The target is an Actinomycetes protein of peptidase inhibitor family I36.

Target sequence: MRVSTALAGFTAAAGLIGLTAVPASAAPYDDCRGLQLVCVFEHPDHGGLAVWTGAEDGTYRINYRTRTTGSNVVNSSSSFAHIKAYSGGKSCYVYPGREANLPGGINDNIGQIVITNWNGGLPAC

Starting nanobody, numbered sequentially along the chain: QGQLVESGGGLVQPGGSLRLSCADAGSTFSISTLGWYRQAPGKERELVARISSSGRTKYADFVKGRFTISRDNAKSTLYLQMNSLKPEDTAMYYCAKIILLPDGTFKGYWGQGTRVTVSA

In silico complex, binder last:
Amino acid sequence: MRVSTALAGFTAAAGLIGLTAVPASAAPYDDCRGLQLVCVFEHPDHGGLAVWTGAEDGTYRINYRTRTTGSNVVNSSSSFAHIKAYSGGKSCYVYPGREANLPGGINDNIGQIVITNWNGGLPAC
Amino acid sequence: QGQLVESGGGLVQPGGSLRLSCADAGSTFSISTLGWYRQAPGKERELVARISSSGRTKYADFVKGRFTISRDNAKSTLYLQMNSLKPEDTAMYYCAKIILLPDGTFKGYWGQGTRVTVSA
Repeated sequence: MRVSTALAGFTAAAGLIGLTAVPASAAPYDDCRGLQLVCVFEHPDHGGLAVWTGAEDGTYRINYRTRTTGSNVVNSSSSFAHIKAYSGGKSCYVYPGREANLPGGINDNIGQIVITNWNGGLPAC
Repeated sequence: QGQLVESGGGLVQPGGSLRLSCADAGSTFSISTLGWYRQAPGKERELVARISSSGRTKYADFVKGRFTISRDNAKSTLYLQMNSLKPEDTAMYYCAKIILLPDGTFKGYWGQGTRVTVSA
């Protein structure tokens, strides 16, 4: 289990002035949840690095690194996240407040993410 | 390392106003997404408002037009104008800075918070 407690420790250490100058490694999952973002992780079950994050509703073209490494989406926002494959035409959505490991055809093949207020008529990831 | 310092909190009567400020000592303010979050005793931290580097805003539903988020990149300062305050707005208010790095990863920073109390 990969658990980074740096932000949790940082939160607790907010009252320990002078002893919190250098927090340990950030917990990308905890940051994603606390900041209420849509985040893409490089491994299943929010493993590894967060390789993409989105804050506002909109349509996002996905860069090569996120395209070829993105395996999991944590949707901590109040919006739907539509995950559209770069090739092969598959798409799925992640409901507000939910997390999903991306299915075959989208995993490591992300072309576009849309953050919006409905499920787009897509299947759930 | 950027440090975020909130100010402007205090005690105010219902219907009153406060302006919160968040000063960023770091060098990445202008390219960051910034936000205000709040946490009342016994509750989870929740989004109040967010503003992108290009100025696009998002507000939580409970704001209902009462609060306005803004940023001044020249002063590296984030603001929250809070009007028509209600007792349920009583909370610790935190600013946050979200930086999307060139390699596609992100990093989040939190201030230490400023206290807002709304009571008669």

Nothing here was measured: both the structures and the effects on binding are computed predictions.

The first mutant carries p.Arg50Trp in CDR2, where the arginine hydrogen-bonds to the backbone of target Leu35 and Ala55 and rests against Ala55. So, this mutant versus the reference (the best design so far, here the starting nanobody): it is predicted to bind more weakly, and Arg50 stays. No reliable pose emerges, probably because a rigid indole cannot reproduce the spread of hydrogen bonds that a guanidinium group donates.

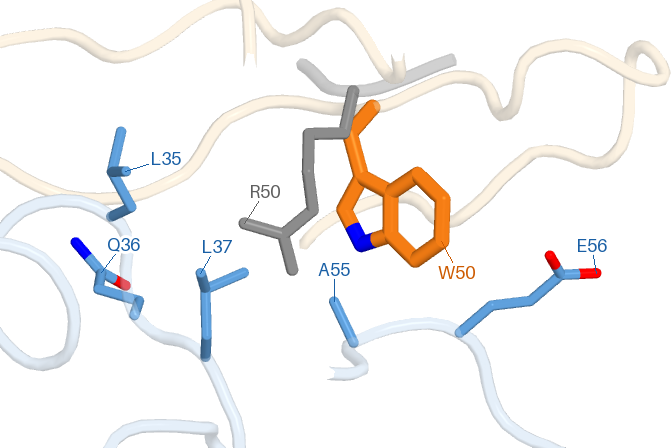
The p.Arg50Trp site, with the old side chain in gray, the new one in orange, and target Leu35, Gln36, Leu37, Ala55 and Glu56 in blue. Dashes in these pictures mark polar contacts in a single prediction; the text goes by what most predictions agree on, which may be fewer bonds.

In CDR3, p.Leu100Phe replaces a leucine that only grazes target Thr53. This binder is a stronger predicted hit and becomes the reference. Phe100 lies against target Thr53, Gly54 and Ala55. As the pose adjusts, the backbone of binder Gly104 gains hydrogen bonds to target Thr53, while binder Phe106 leaves target Ala50. The larger ring seems to fill space that leucine cannot, helping to seat the loop.

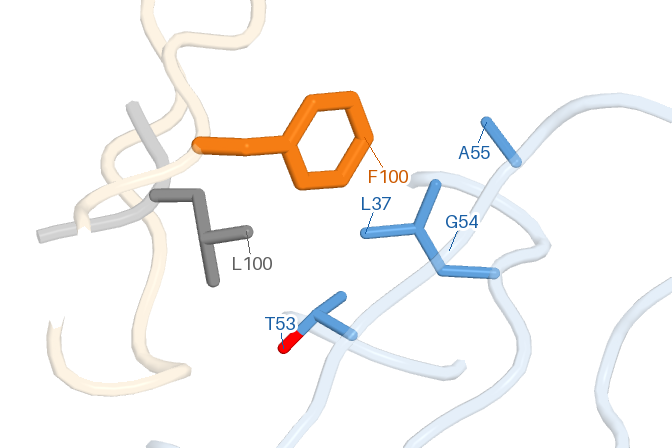
The p.Leu100Phe site with target Leu37, Thr53, Gly54 and Ala55.

The CDR2 mutation p.Arg56His changes an arginine that now forms a salt bridge with target Glu56. It is predicted to be about neutral for binding, so the reference stands. Histidine sits against Glu56 in a shifted pose, suggesting that this contact can substitute for the charge pair, or that neither contributes much.

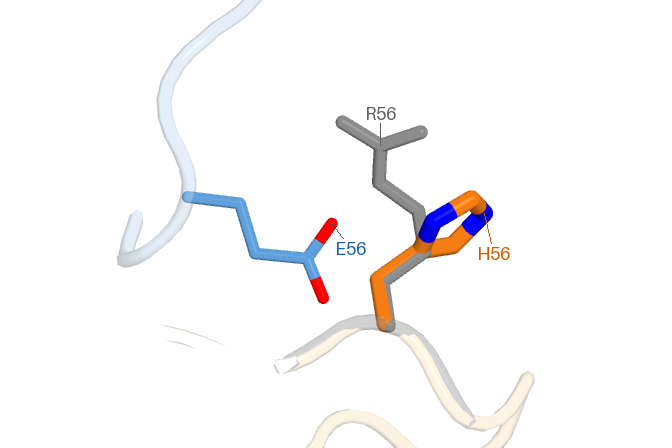
The p.Arg56His site with target Glu56, the old binder superimposed on the new pose.

With p.Arg50Val, the binder exchanges the arginine that hydrogen-bonds to the backbone of target Leu35, Gln36 and Ala55. The computed verdict is a severely impaired binder, and the mutation is dropped. The complex cannot be placed with confidence. Valine has no side-chain donor, and since bulky tryptophan also does poorly, the position probably needs arginine's reach and hydrogen bonding.

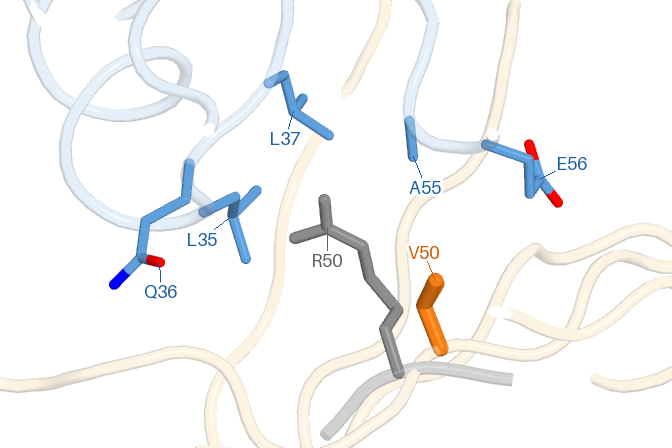
The p.Arg50Val site with target Leu35, Gln36, Leu37, Ala55 and Glu56.

Next, p.Gly108Glu adds a side chain to a CDR3 residue that just brushes target Leu35. The mutant is expected to bind less avidly than the reference and is set aside. Glu108 makes a salt bridge and a backbone hydrogen bond with target Arg2 and contacts Leu35, but it also lies against the negatively charged Asp31. The pose moves, separating binder Ile98 from target Leu37 and binder Trp110 from target Gly34. Repulsion and lost packing plausibly outweigh the new bonds.

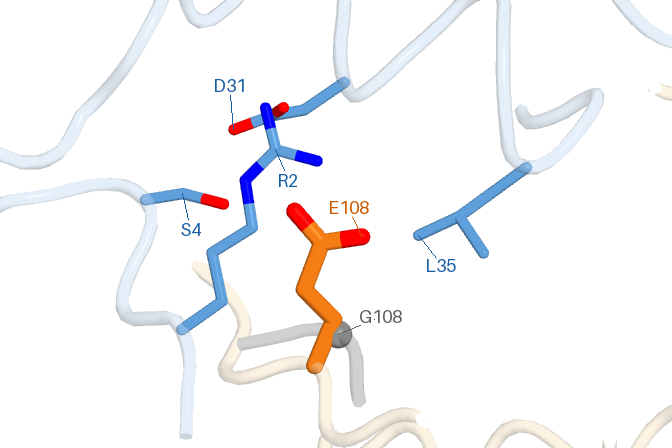
The p.Gly108Glu site with target Arg2, Ser4, Asp31 and Leu35.

The mutation p.Asp103Thr alters a CDR3 residue whose backbone hydrogen-bonds to target Arg65. Set against the reference, the mutant is predicted to bind more tightly, and it is carried forward. Thr103 keeps that backbone bond. In the adjusted pose, binder Thr105 settles against target Ala50 and binder Phe100 leaves target Gly54. A negative charge appears unnecessary here, and the benefit may come indirectly from how the loop sits.

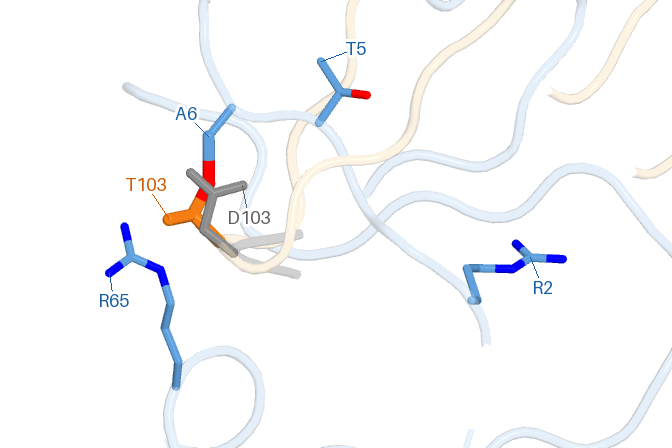
The p.Asp103Thr site with target Arg2, Thr5, Ala6 and Arg65.

Also in CDR3, p.Leu101Asp replaces a leucine with no consistent target contact. This binder is a weaker predicted hit than the reference, so Leu101 remains. Aspartate finds no lasting partner either, and the contacts do not explain the loss.

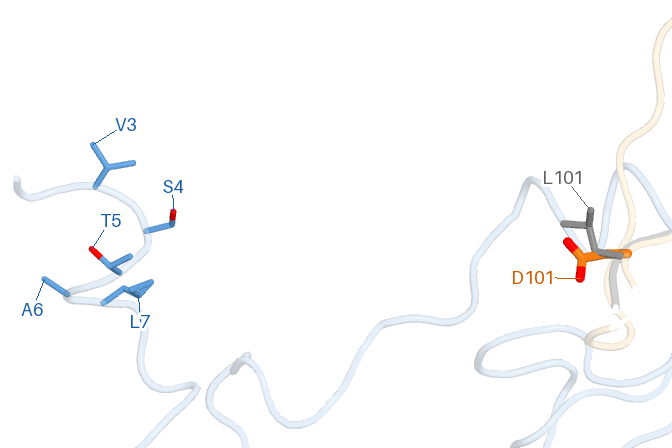
The p.Leu101Asp site with target Val3 through Leu7.

The mutation p.Phe106Leu swaps out a CDR3 ring nestled among target Asp31, Cys32, Leu35, Leu37, Cys39 and Thr53. It is predicted to be highly detrimental to binding and is not kept. Leucine retains much of the patch and reaches target Ala50, but misses Leu35 and Cys39. The binder repositions, with its Arg45 backbone bonding to target Gln36 and its Phe100 meeting target Val51 and Trp52. Meanwhile, binder Gly104 loses its hydrogen bonds to target Trp52 and Thr53. The ring likely both fills the patch and holds the loop in register.

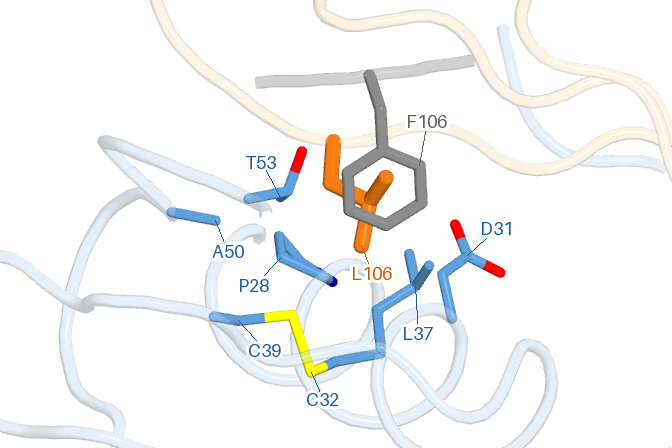
The p.Phe106Leu site with target Asp31, Cys32, Leu37, Cys39, Ala50 and Thr53.

With p.Phe106Asp, the same ring, in the same patch, becomes a carboxylate. The modelled verdict is a badly impaired binder, and the reference is unchanged. No trustworthy pose is found. Burying a negative charge among nonpolar groups and beside target Asp31 would probably be costly.

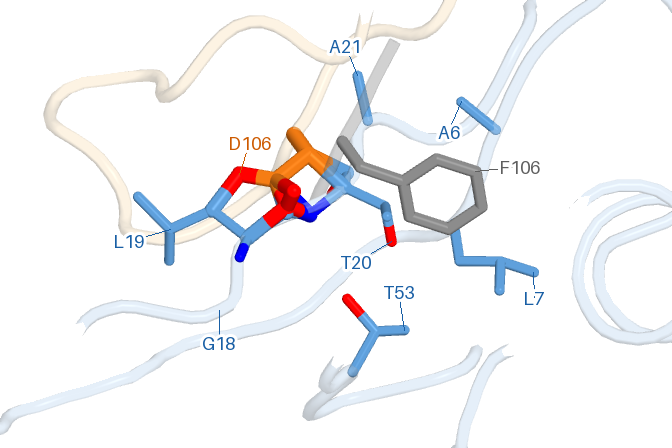
The p.Phe106Asp site with target Ala6, Leu7, Gly18 through Ala21, and Thr53.

The CDR3 mutation p.Ile99Leu changes a residue that has no stable contact with the target. The mutant is expected to bind about as well as the reference, which keeps Ile99. Leucine does not engage the target either, so the difference in branching seems to matter little.

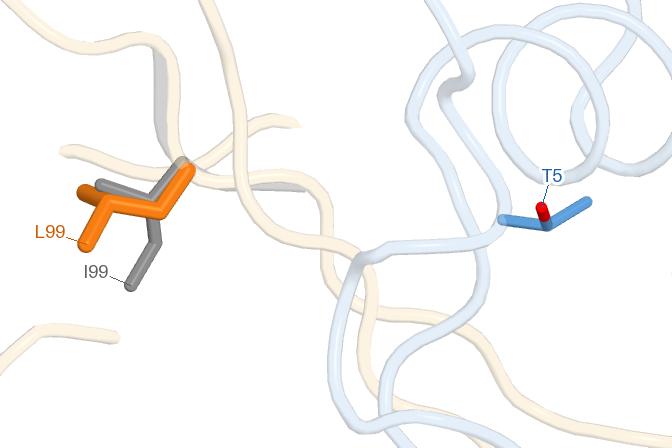
The p.Ile99Leu site with target Thr5.

In p.Thr105Ile, the outgoing CDR3 threonine leans on target Ala50 and pairs with it backbone to backbone. Compared with the reference, the mutant has weaker predicted binding and is discarded. Isoleucine only skims target Leu49 and Ala50, and the altered pose costs binder Gly104 its backbone pairing with target Thr53. The extra bulk may keep this stretch of the loop from lying close.

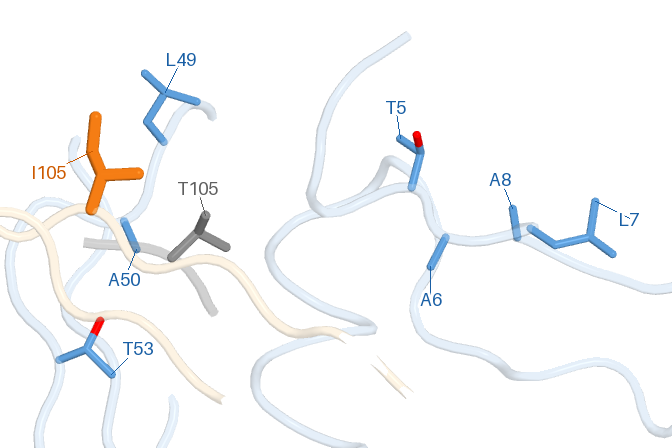
The p.Thr105Ile site with target Thr5 through Ala8, Leu49, Ala50 and Thr53.

The mutation p.Phe106Lys again replaces the ring that contacts the target patch around Cys32, Leu37 and Cys39. This binder is a far weaker predicted hit, so Phe106 stays. Lysine makes only a glancing contact with target Thr53. As the pose changes, binder Ile98 leaves target Leu37 and binder Gly104 unpairs from target Trp52. Even with target Asp31 nearby, a flexible cation appears unable to replace aromatic packing.

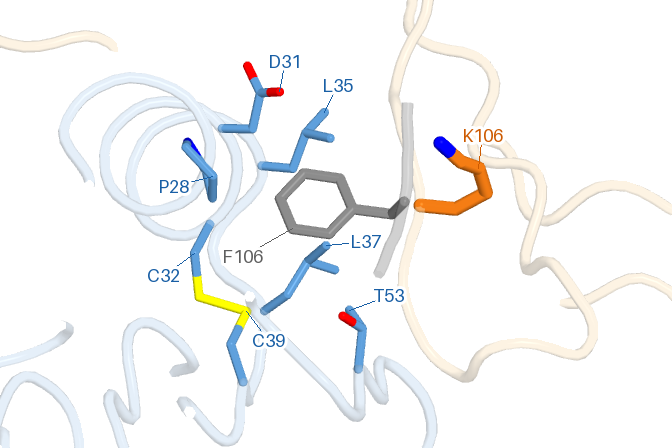
The p.Phe106Lys site with target Asp31, Cys32, Leu35, Leu37, Cys39 and Thr53.

With p.Gly104Tyr, a ring is added to the CDR3 glycine whose backbone pairs with target Trp52 and Thr53. The mutation is predicted to harm binding and is left out. Tyrosine keeps the Trp52 bond, contacts target Val51 and Asn63, and hydrogen-bonds to Asn63. However, the pose moves, the Thr53 bonds disappear, and binder Thr105 comes away from target Ala50. Close backbone pairing is probably worth more here than added side-chain contact.

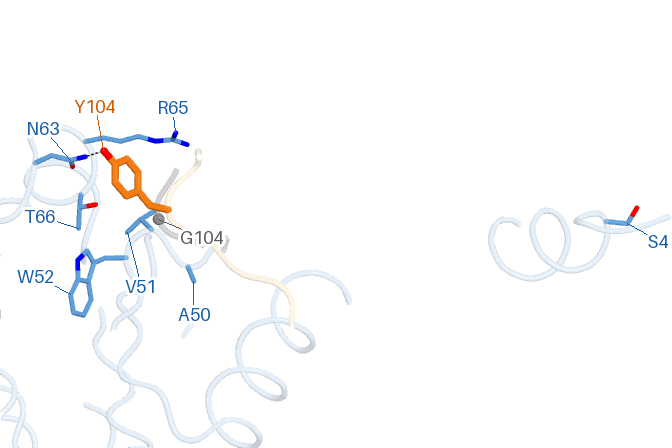
The p.Gly104Tyr site with target Ala50, Val51, Trp52, Asn63 and Arg65.

The mutation p.Thr105Gly removes the side chain of the threonine that touches and backbone-pairs with target Ala50. The computed verdict is an improved binder, which becomes the reference. In the shifted pose, glycine has only faint contact with target Ala50 and Thr53, so direct contacts do not account for the gain. Given the isoleucine result, less bulk or more backbone freedom may help the neighboring binder residues Gly104 and Phe106 fit.

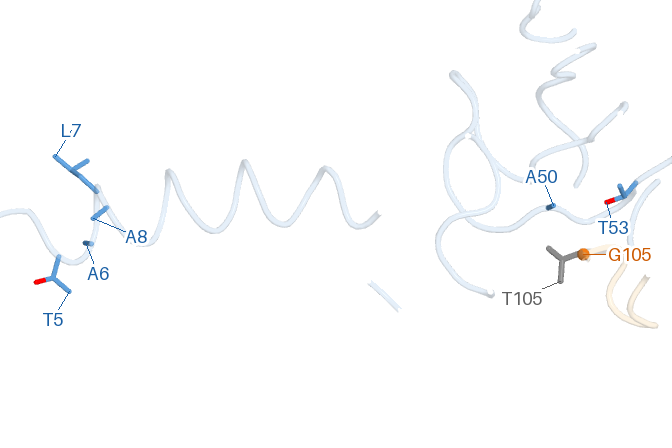
The p.Thr105Gly site with target Thr5 through Ala8, Ala50 and Thr53.

In p.Phe100His, the CDR3 ring resting on target Thr53 becomes an imidazole. The mutant is expected to bind less avidly than the reference, so Phe100 is retained. Histidine still contacts Thr53, but the backbone of binder Gly104 loses a hydrogen bond to that residue. Together with the leucine comparison, this suggests that a large nonpolar ring best supports the nearby backbone bonding.

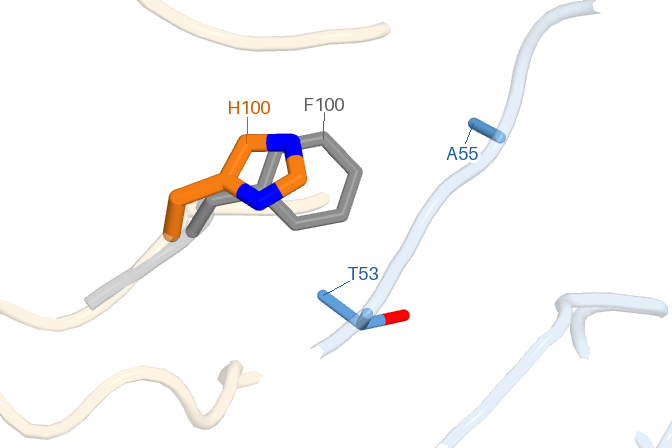
The p.Phe100His site with target Thr53 and Ala55.

The best design overall combines p.Leu100Phe, p.Asp103Thr and p.Thr105Gly. It is predicted to bind far better than the starting nanobody, with a confidently modelled interface.

Final sequence: QGQLVESGGGLVQPGGSLRLSCADAGSTFSISTLGWYRQAPGKERELVARISSSGRTKYADFVKGRFTISRDNAKSTLYLQMNSLKPEDTAMYYCAKIIFLPTGGFKGYWGQGTRVTVSA

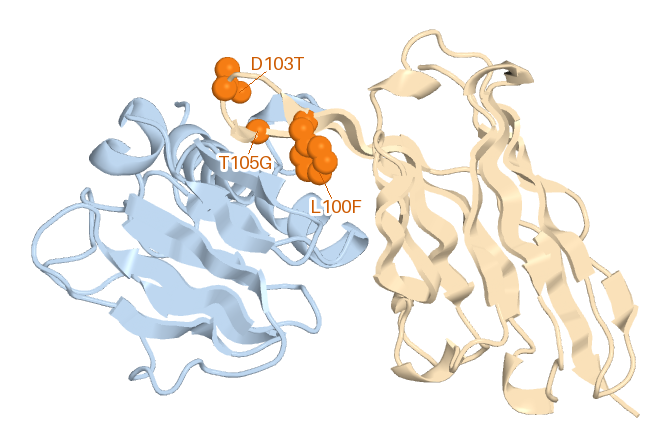
The whole final complex, with the target in pale blue, the binder in pale orange and the side chains that differ from the start as orange spheres.

For this target, the predictions favor nonpolar packing combined with hydrogen bonds to its backbone. Binder Phe106 and Arg50 tolerate none of the replacements tried: the first position calls for an aromatic ring against target Cys32, Leu35, Leu37 and Cys39, and the second for a long donor reaching the backbone of target Leu35, Gln36 and Ala55. Glycine is preferred at binder position 104, pairing with target Trp52 and Thr53, along with phenylalanine at binder position 100, threonine at 103 and glycine at 105.

Binder Tyr37, Ile98 and Trp110 surround target Leu35, while binder Ser52 and Lys58 meet target Glu56 and Asp57 respectively, although no mutant tests these contacts. Binder positions 56 and 99 accept histidine and leucine with little predicted change. The predictions argue against charge or a smaller aliphatic group at binder position 106, hydrophobic replacements at 50, added bulk at 104 or 105, and acidic residues at 101 or 108.